# Fitting a nanobody to the sheet of TusA

The surface this nanobody covers is mostly β-sheet, with small nonpolar side chains among polar ones and loops at the margins. It belongs to the sulfurtransferase TusA from the Terrabacteria group.

Target: MNTLDARGLSCPEPVVMLRKAMASQEPAYQIVVDNPTSRENVTRYAEHQGYQVACVEHGGEYTLSITK

Starting nanobody: QVKLEESGGGLVQAGRSLRLSCAASEHSSDIVVMGWFRQAPGKERESVAVIILVNGSASYADSVKGRFTISRDNAKKTLYLQMNSLKPEDTAVYYCAANLRGSRKFASWGQGTQVTVSS

Structure prediction before any mutation:
Amino acid sequence: MNTLDARGLSCPEPVVMLRKAMASQEPAYQIVVDNPTSRENVTRYAEHQGYQVACVEHGGEYTLSITK
Amino acid sequence: QVKLEESGGGLVQAGRSLRLSCAASEHSSDIVVMGWFRQAPGKERESVAVIILVNGSASYADSVKGRFTISRDNAKKTLYLQMNSLKPEDTAVYYCAANLRGSRKFASWGQGTQVTVSS
Repeated sequence: MNTLDARGLSCPEPVVMLRKAMASQEPAYQIVVDNPTSRENVTRYAEHQGYQVACVEHGGEYTLSITK
Repeated sequence: QVKLEESGGGLVQAGRSLRLSCAASEHSSDIVVMGWFRQAPGKERESVAVIILVNGSASYADSVKGRFTISRDNAKKTLYLQMNSLKPEDTAVYYCAANLRGSRKFASWGQGTQVTVSS
């Protein structure tokens, strides 16, 4: 499984990237974003799709583990 | 209640390897993500590696990619961190942590194990 890299992208592109990946209907995804807005938007979208999100932060970057 | 206990830390020469272990309590069916974190003196705690339990997908801090491997033994409910090519910069207290279903946070933490890498 590949970690999605959305660093350097701004709204709406991190959510668009995750939405496209979710066409696979896998039980889990990981995505890296580099700002709080993308973190929140990706989190809200994933939760709306029925997934939960765990977040770790390092150096202004956020890795989101998205699981069902 | 999930209880986590780390082991395997110690003093090691640069370039050598250590393997850390984290035993999780039997009541861990609600764990969805586990991870290793570390805190060096005077620095904030940082994530080192995380693993999603349903499919084994792992993510690593850039500083450890290619050197560290996170893994899990499902039969023994043990999380591992294989640390190769250790550097003095890897010196820290290493913590095991778990994210439980229904939470956005890593809320269950071990007490930590010291890793010291000498040059």

Each candidate mutates the incumbent, the best design so far. Nanobody numbering is sequential along the chain. All structures and binding changes here are computed, and none has been checked by experiment.

## 1. S103N

The nanobody's Ser103, in CDR3, only grazes the target's Gln52 and Val53. Predicted affinity is essentially unchanged with asparagine, and the starting design stays. The new side chain is just as peripheral.

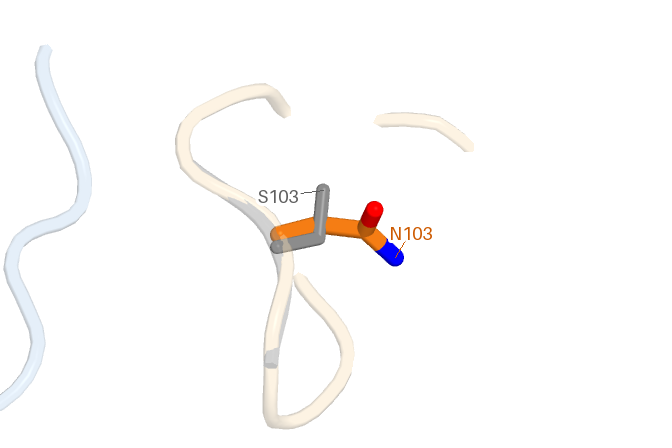
S103N, with no target residue close enough to draw; close-ups show old side chains in gray, new ones in orange and target residues in blue. Only one of the repeated predictions is pictured each time, with dashes for its possible hydrogen bonds; the description keeps to bonds found in a majority of the models.

## 2. V32L

Val32 in CDR1 hardly reaches the target's Gln52 and Thr67. Leucine is predicted to boost binding greatly, making this the incumbent. It nestles against both residues, so its extra length probably closes a gap. The gain comes despite a lost salt bridge between binder Asp62 and target Arg7.

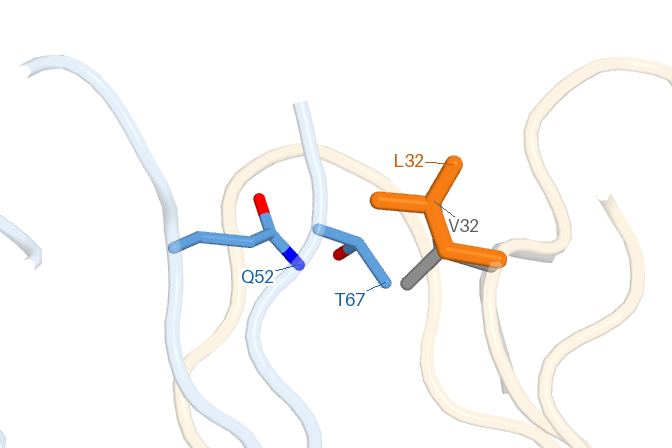
V32L beside target Gln52 and Thr67.

## 3. S28T, N99H, L100E

Ser28 in CDR1 has no lasting contact. In CDR3, Asn99 rests on target Ala54, and both it and the backbone of Leu100 hydrogen-bond to target Gln52.

The combination is predicted to be advantageous, and all three mutations carry forward. His99 keeps Ala54 and bonds to the target's Val53 backbone, while Thr28 and Glu100 make no stable contact. Histidine may suit this exposed backbone, but its contribution isn't isolated.

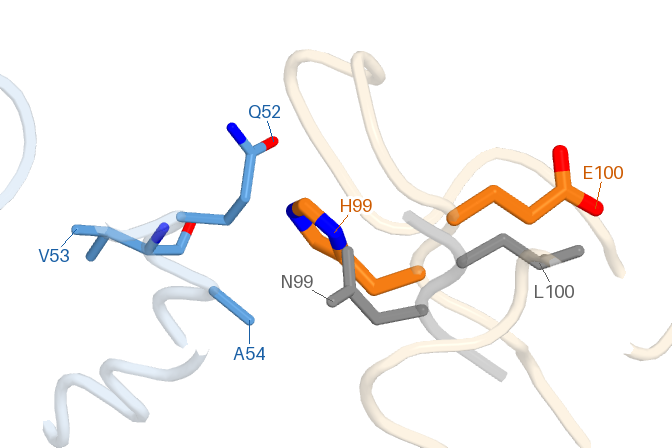
N99H and L100E with target Gln52, Val53 and Ala54.

## 4. N55H, H99Y

Asn55 in CDR2 brushes target Met1 and Ala28, while His99 holds Val53 and Ala54. Predicted affinity falls, so the incumbent stays. His55 lies against target Met1, Glu26 and Pro27, Tyr99 preserves histidine's contacts, and the binder's Ser103 backbone gains a bond to Gln52. These contacts don't explain the decline.

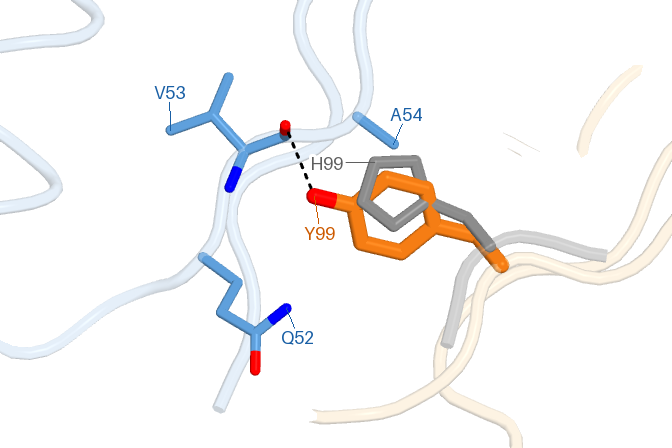
H99Y near target Gln52, Val53 and Ala54.

## 5. V33I, V50I, F106G

Val33 in CDR1 sits on target Ala54 and Ser65, Val50 in CDR2 on Val56, and Phe106 in CDR3 on Ala54 and Val56. By the model, this candidate is far less likely to bind, and it has no reliable pose. Removing the ring could uncover the nonpolar patch, and the isoleucines could crowd it.

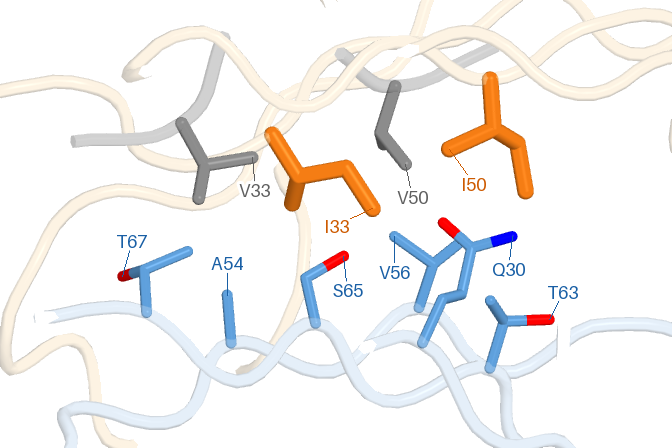
V33I and V50I facing target Ala54, Val56, Ser65 and their neighbors.

## 6. L32F, S59D

Leu32 leans on target Gln52 and Thr67, and Ser59 in CDR2 hydrogen-bonds to target Gln30. The pair is predicted to diminish binding sharply.

Phe32 additionally reaches Val53 and Ala54, Asp59 switches to target Thr63, and binder Arg101 gains contacts with Gln52 and the Lys68 backbone. However, His99 loses its bond to Val53. The ring may displace CDR3, or aspartate's charge may be costly to bury.

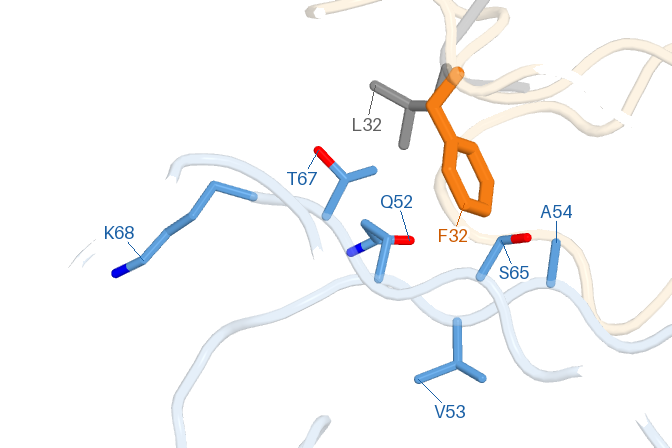
L32F among target Gln52, Val53, Ala54 and Thr67.

## 7. S57N, S59Y, H99Q

Ser57 in CDR2 skims target Met1 and Gln30, Ser59 bonds to Gln30, and His99 engages Val53 and Ala54. Predicted affinity drops steeply. No dependable complex emerges, perhaps because tyrosine needs much more room than serine.

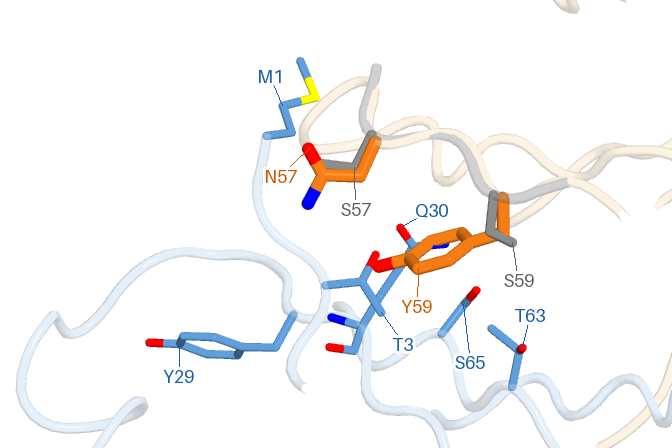
S59Y and S57N overlaid on the earlier pose, near target Met1, Gln30 and Thr63.

## 8. G56Y, S59T, H99S

Gly56 in CDR2 is in faint contact with target Met1. Ser59 and His99 supply hydrogen bonds to target Gln30 and Val53. This set is predicted to be severely damaging, with the binder's placement uncertain. Threonine keeps a hydroxyl, but losing glycine's flexibility or histidine's reach could matter more.

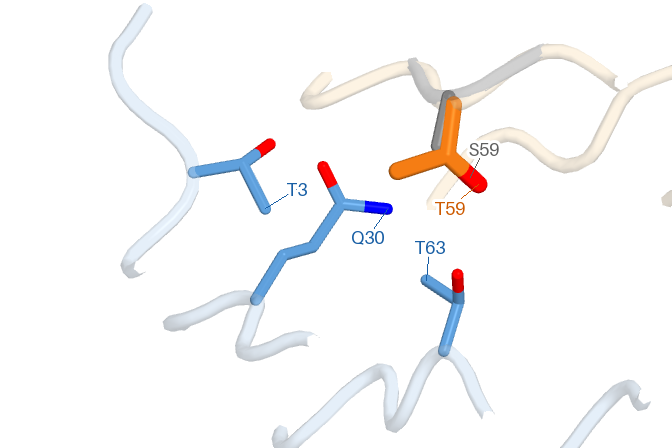
S59T overlaid on the earlier pose, with target Thr3, Gln30 and Thr63.

## 9. V50T, A58G, S59G

Within CDR2, Val50 covers target Val56, Ala58 grazes Met1 and Gln30, and Ser59 bonds to Gln30. The candidate is predicted to bind more weakly and is set aside. Polar Thr50 only brushes Val56, the glycines scarcely meet Gln30, and His99 lets go of Val53. Trimming side chains and adding polarity probably loosens the fit.

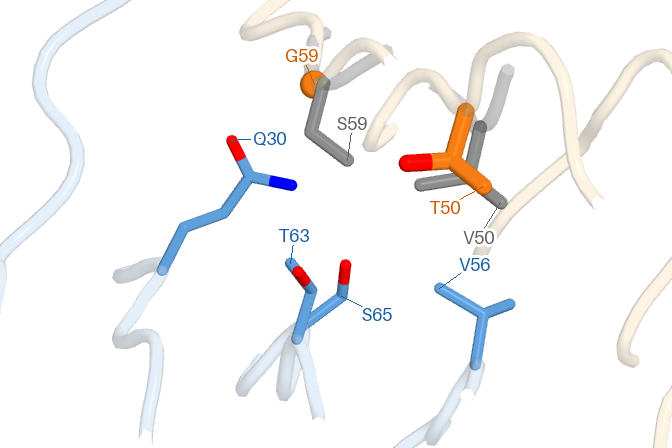
V50T and S59G opposite target Gln30, Val56, Thr63 and Ser65.

## 10. I52N, G102L

The binder's Ile52, in CDR2, spans target Ala28, Gln30, Ser65 and Thr67. In CDR3, the Gly102 backbone bonds to target Gln52. Binding becomes much less likely by the model, which settles on no convincing pose. Asparagine gives up a broad nonpolar surface, and leucine may distort a turn that needs glycine.

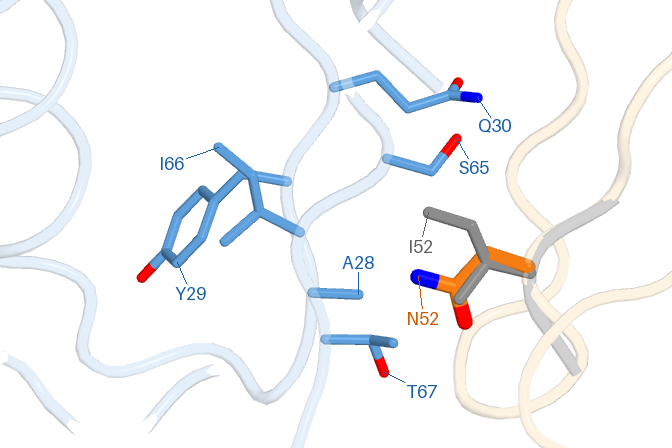
I52N overlaid on the earlier pose, with target Ala28, Gln30, Ser65 and Thr67.

## 11. E100L, A107S

Neither Glu100 nor Ala107 in CDR3 touches the target consistently. Restoring leucine and adding serine is predicted to diminish binding, so the incumbent remains. The replacements make no steady contact either, leaving the cause unclear.

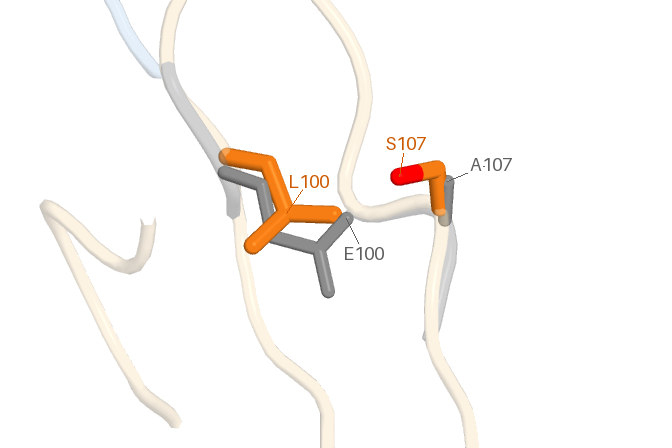
E100L and A107S, with no target residue near enough to draw.

## 12. S59M, G102L

Ser59 hydrogen-bonds to target Gln30, as the Gly102 backbone does to target Gln52. Predicted affinity falls a long way, and the pose is unresolved. Methionine lacks serine's hydroxyl, and both mutations add bulk where space may be limited.

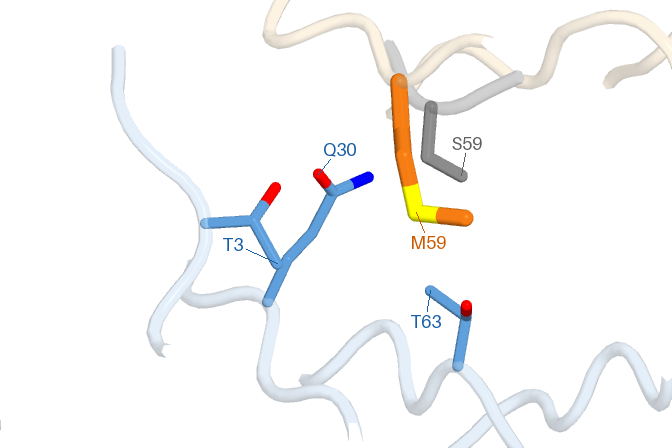
S59M near target Thr3, Gln30 and Thr63.

## 13. G56T, S59Q, H99I

Gly56 lies at the fringe of target Met1, Ser59 bonds to Gln30, and His99 meets Val53 and Ala54. These substitutions are predicted to be highly damaging and yield no trustworthy pose. Isoleucine's side chain cannot hydrogen-bond, while threonine and glutamine might strain CDR2.

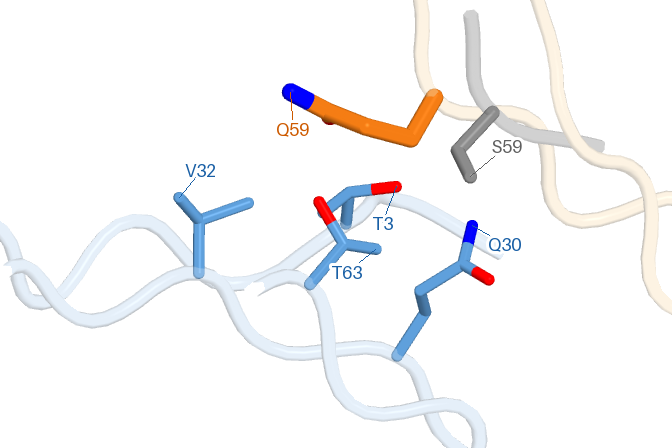
S59Q with target Thr3, Gln30, Val32 and Thr63.

## 14. V50Y, I52Q, G102A

Val50 rests on target Val56, Ile52 lies across the strands around Gln30 and Ser65, and Gly102 bonds to target Gln52. The candidate is predicted to bind far more weakly, with no clear docking position. Tyrosine may be too large and glutamine too polar, and even alanine could restrict the CDR3 turn.

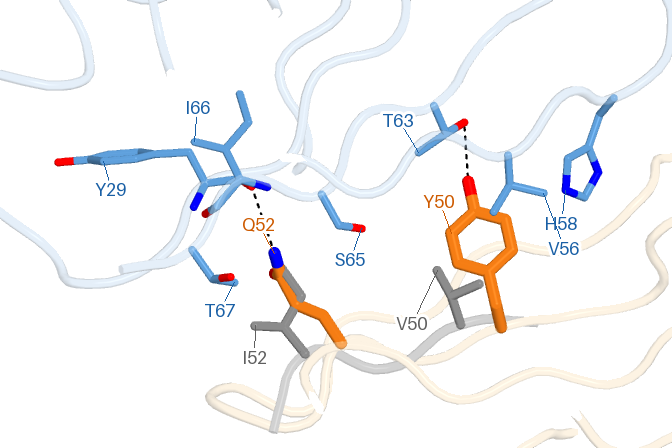
I52Q and V50Y facing target Val56, Ser65, Thr67 and nearby residues.

## 15. S57N, A58R, F106H

Ser57 and Ala58 lightly touch target Met1 and Gln30, while Phe106 covers Ala54 and Val56. The model makes binding far less likely and cannot place the nanobody with confidence. Histidine is plausibly too polar for that patch, though bulky, charged arginine could also be responsible.

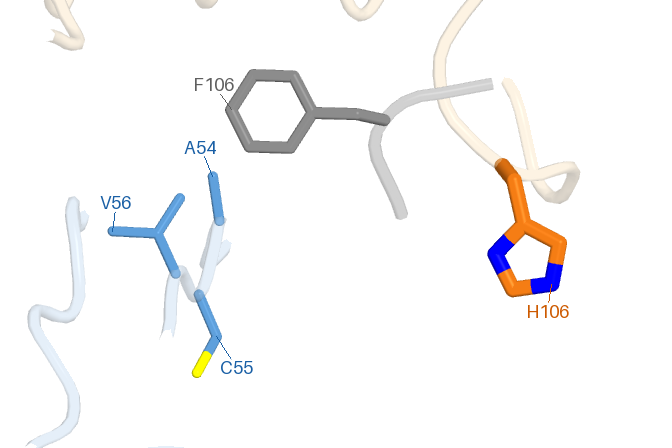
F106H overlaid on the earlier pose, above target Ala54, Cys55 and Val56.

## 16. S57L, K105E

Ser57 makes only glancing contact with target Met1 and Gln30, and Lys105 in CDR3 has no regular partner. Predicted affinity rises, and both mutations join the incumbent.

Leu57 settles against target Met1, Asn2 and Gln30, while Glu105 stays unengaged. Ser59 now bonds to target Thr63, His99 trades Val53 for Gln52, and binder Ile52 slips off Thr67. Filling space by the target's N-terminus is a plausible reason, though the charge reversal may contribute.

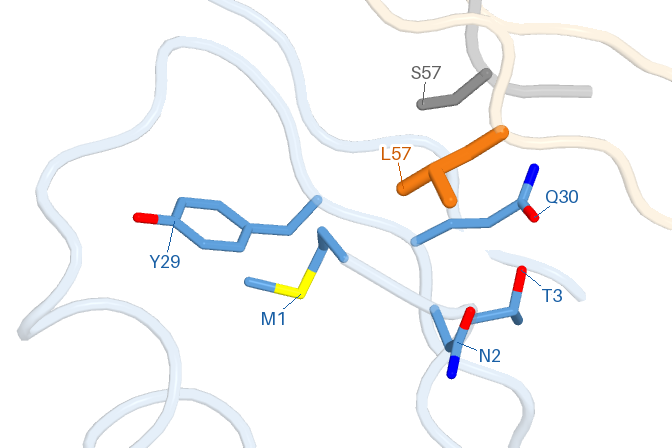
S57L beside target Met1, Asn2 and Gln30.

## What this target wants

Candidate 16 is the best overall. It carries S28T, V32L, S57L, N99H, L100E and K105E, and is predicted to bind much more tightly than the start, with a confidently modelled interface.

Final nanobody: QVKLEESGGGLVQAGRSLRLSCAASEHTSDILVMGWFRQAPGKERESVAVIILVNGLASYADSVKGRFTISRDNAKKTLYLQMNSLKPEDTAVYYCAAHERGSREFASWGQGTQVTVSS

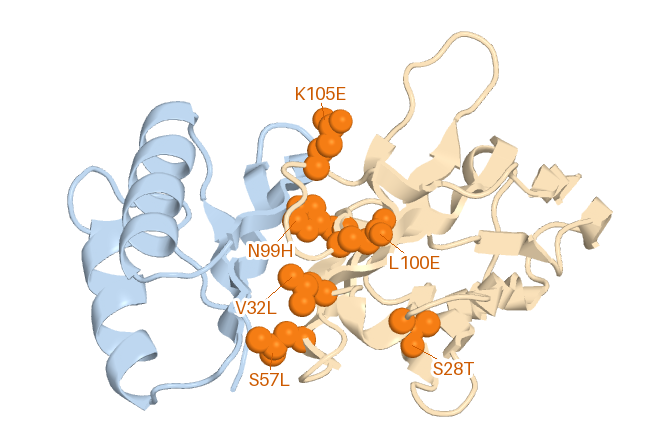
The final complex, with the target in pale blue, the binder in pale orange and side chains that differ from the start as orange spheres.

The predictions favor nonpolar cover for the sheet. The binder's Val33 and Phe106 lie over target Ala54, while Phe37, Val50 and Phe106 gather around target Val56. Binder Ile52 spans Ala28, Gln30 and Ser65. At the margins, leucine is favored at binder position 32, the only gain traced to a single mutation, and appears useful at 57.

Polar parts of the target are met by hydrogen bonds. The binder's compact Ser59 reaches Thr63, while His99 and the backbones of Glu100 and Gly102 converge on target Gln52.

The predictions argue against replacing Ser59 or Gly102, putting polar residues at binder positions 50, 52 or 106, or enlarging Leu32 to phenylalanine. Those mutations always came with others, so each warning is tentative. Extra contacts alone are a poor guide, since candidates 4 and 6 both gain some and still lose predicted affinity.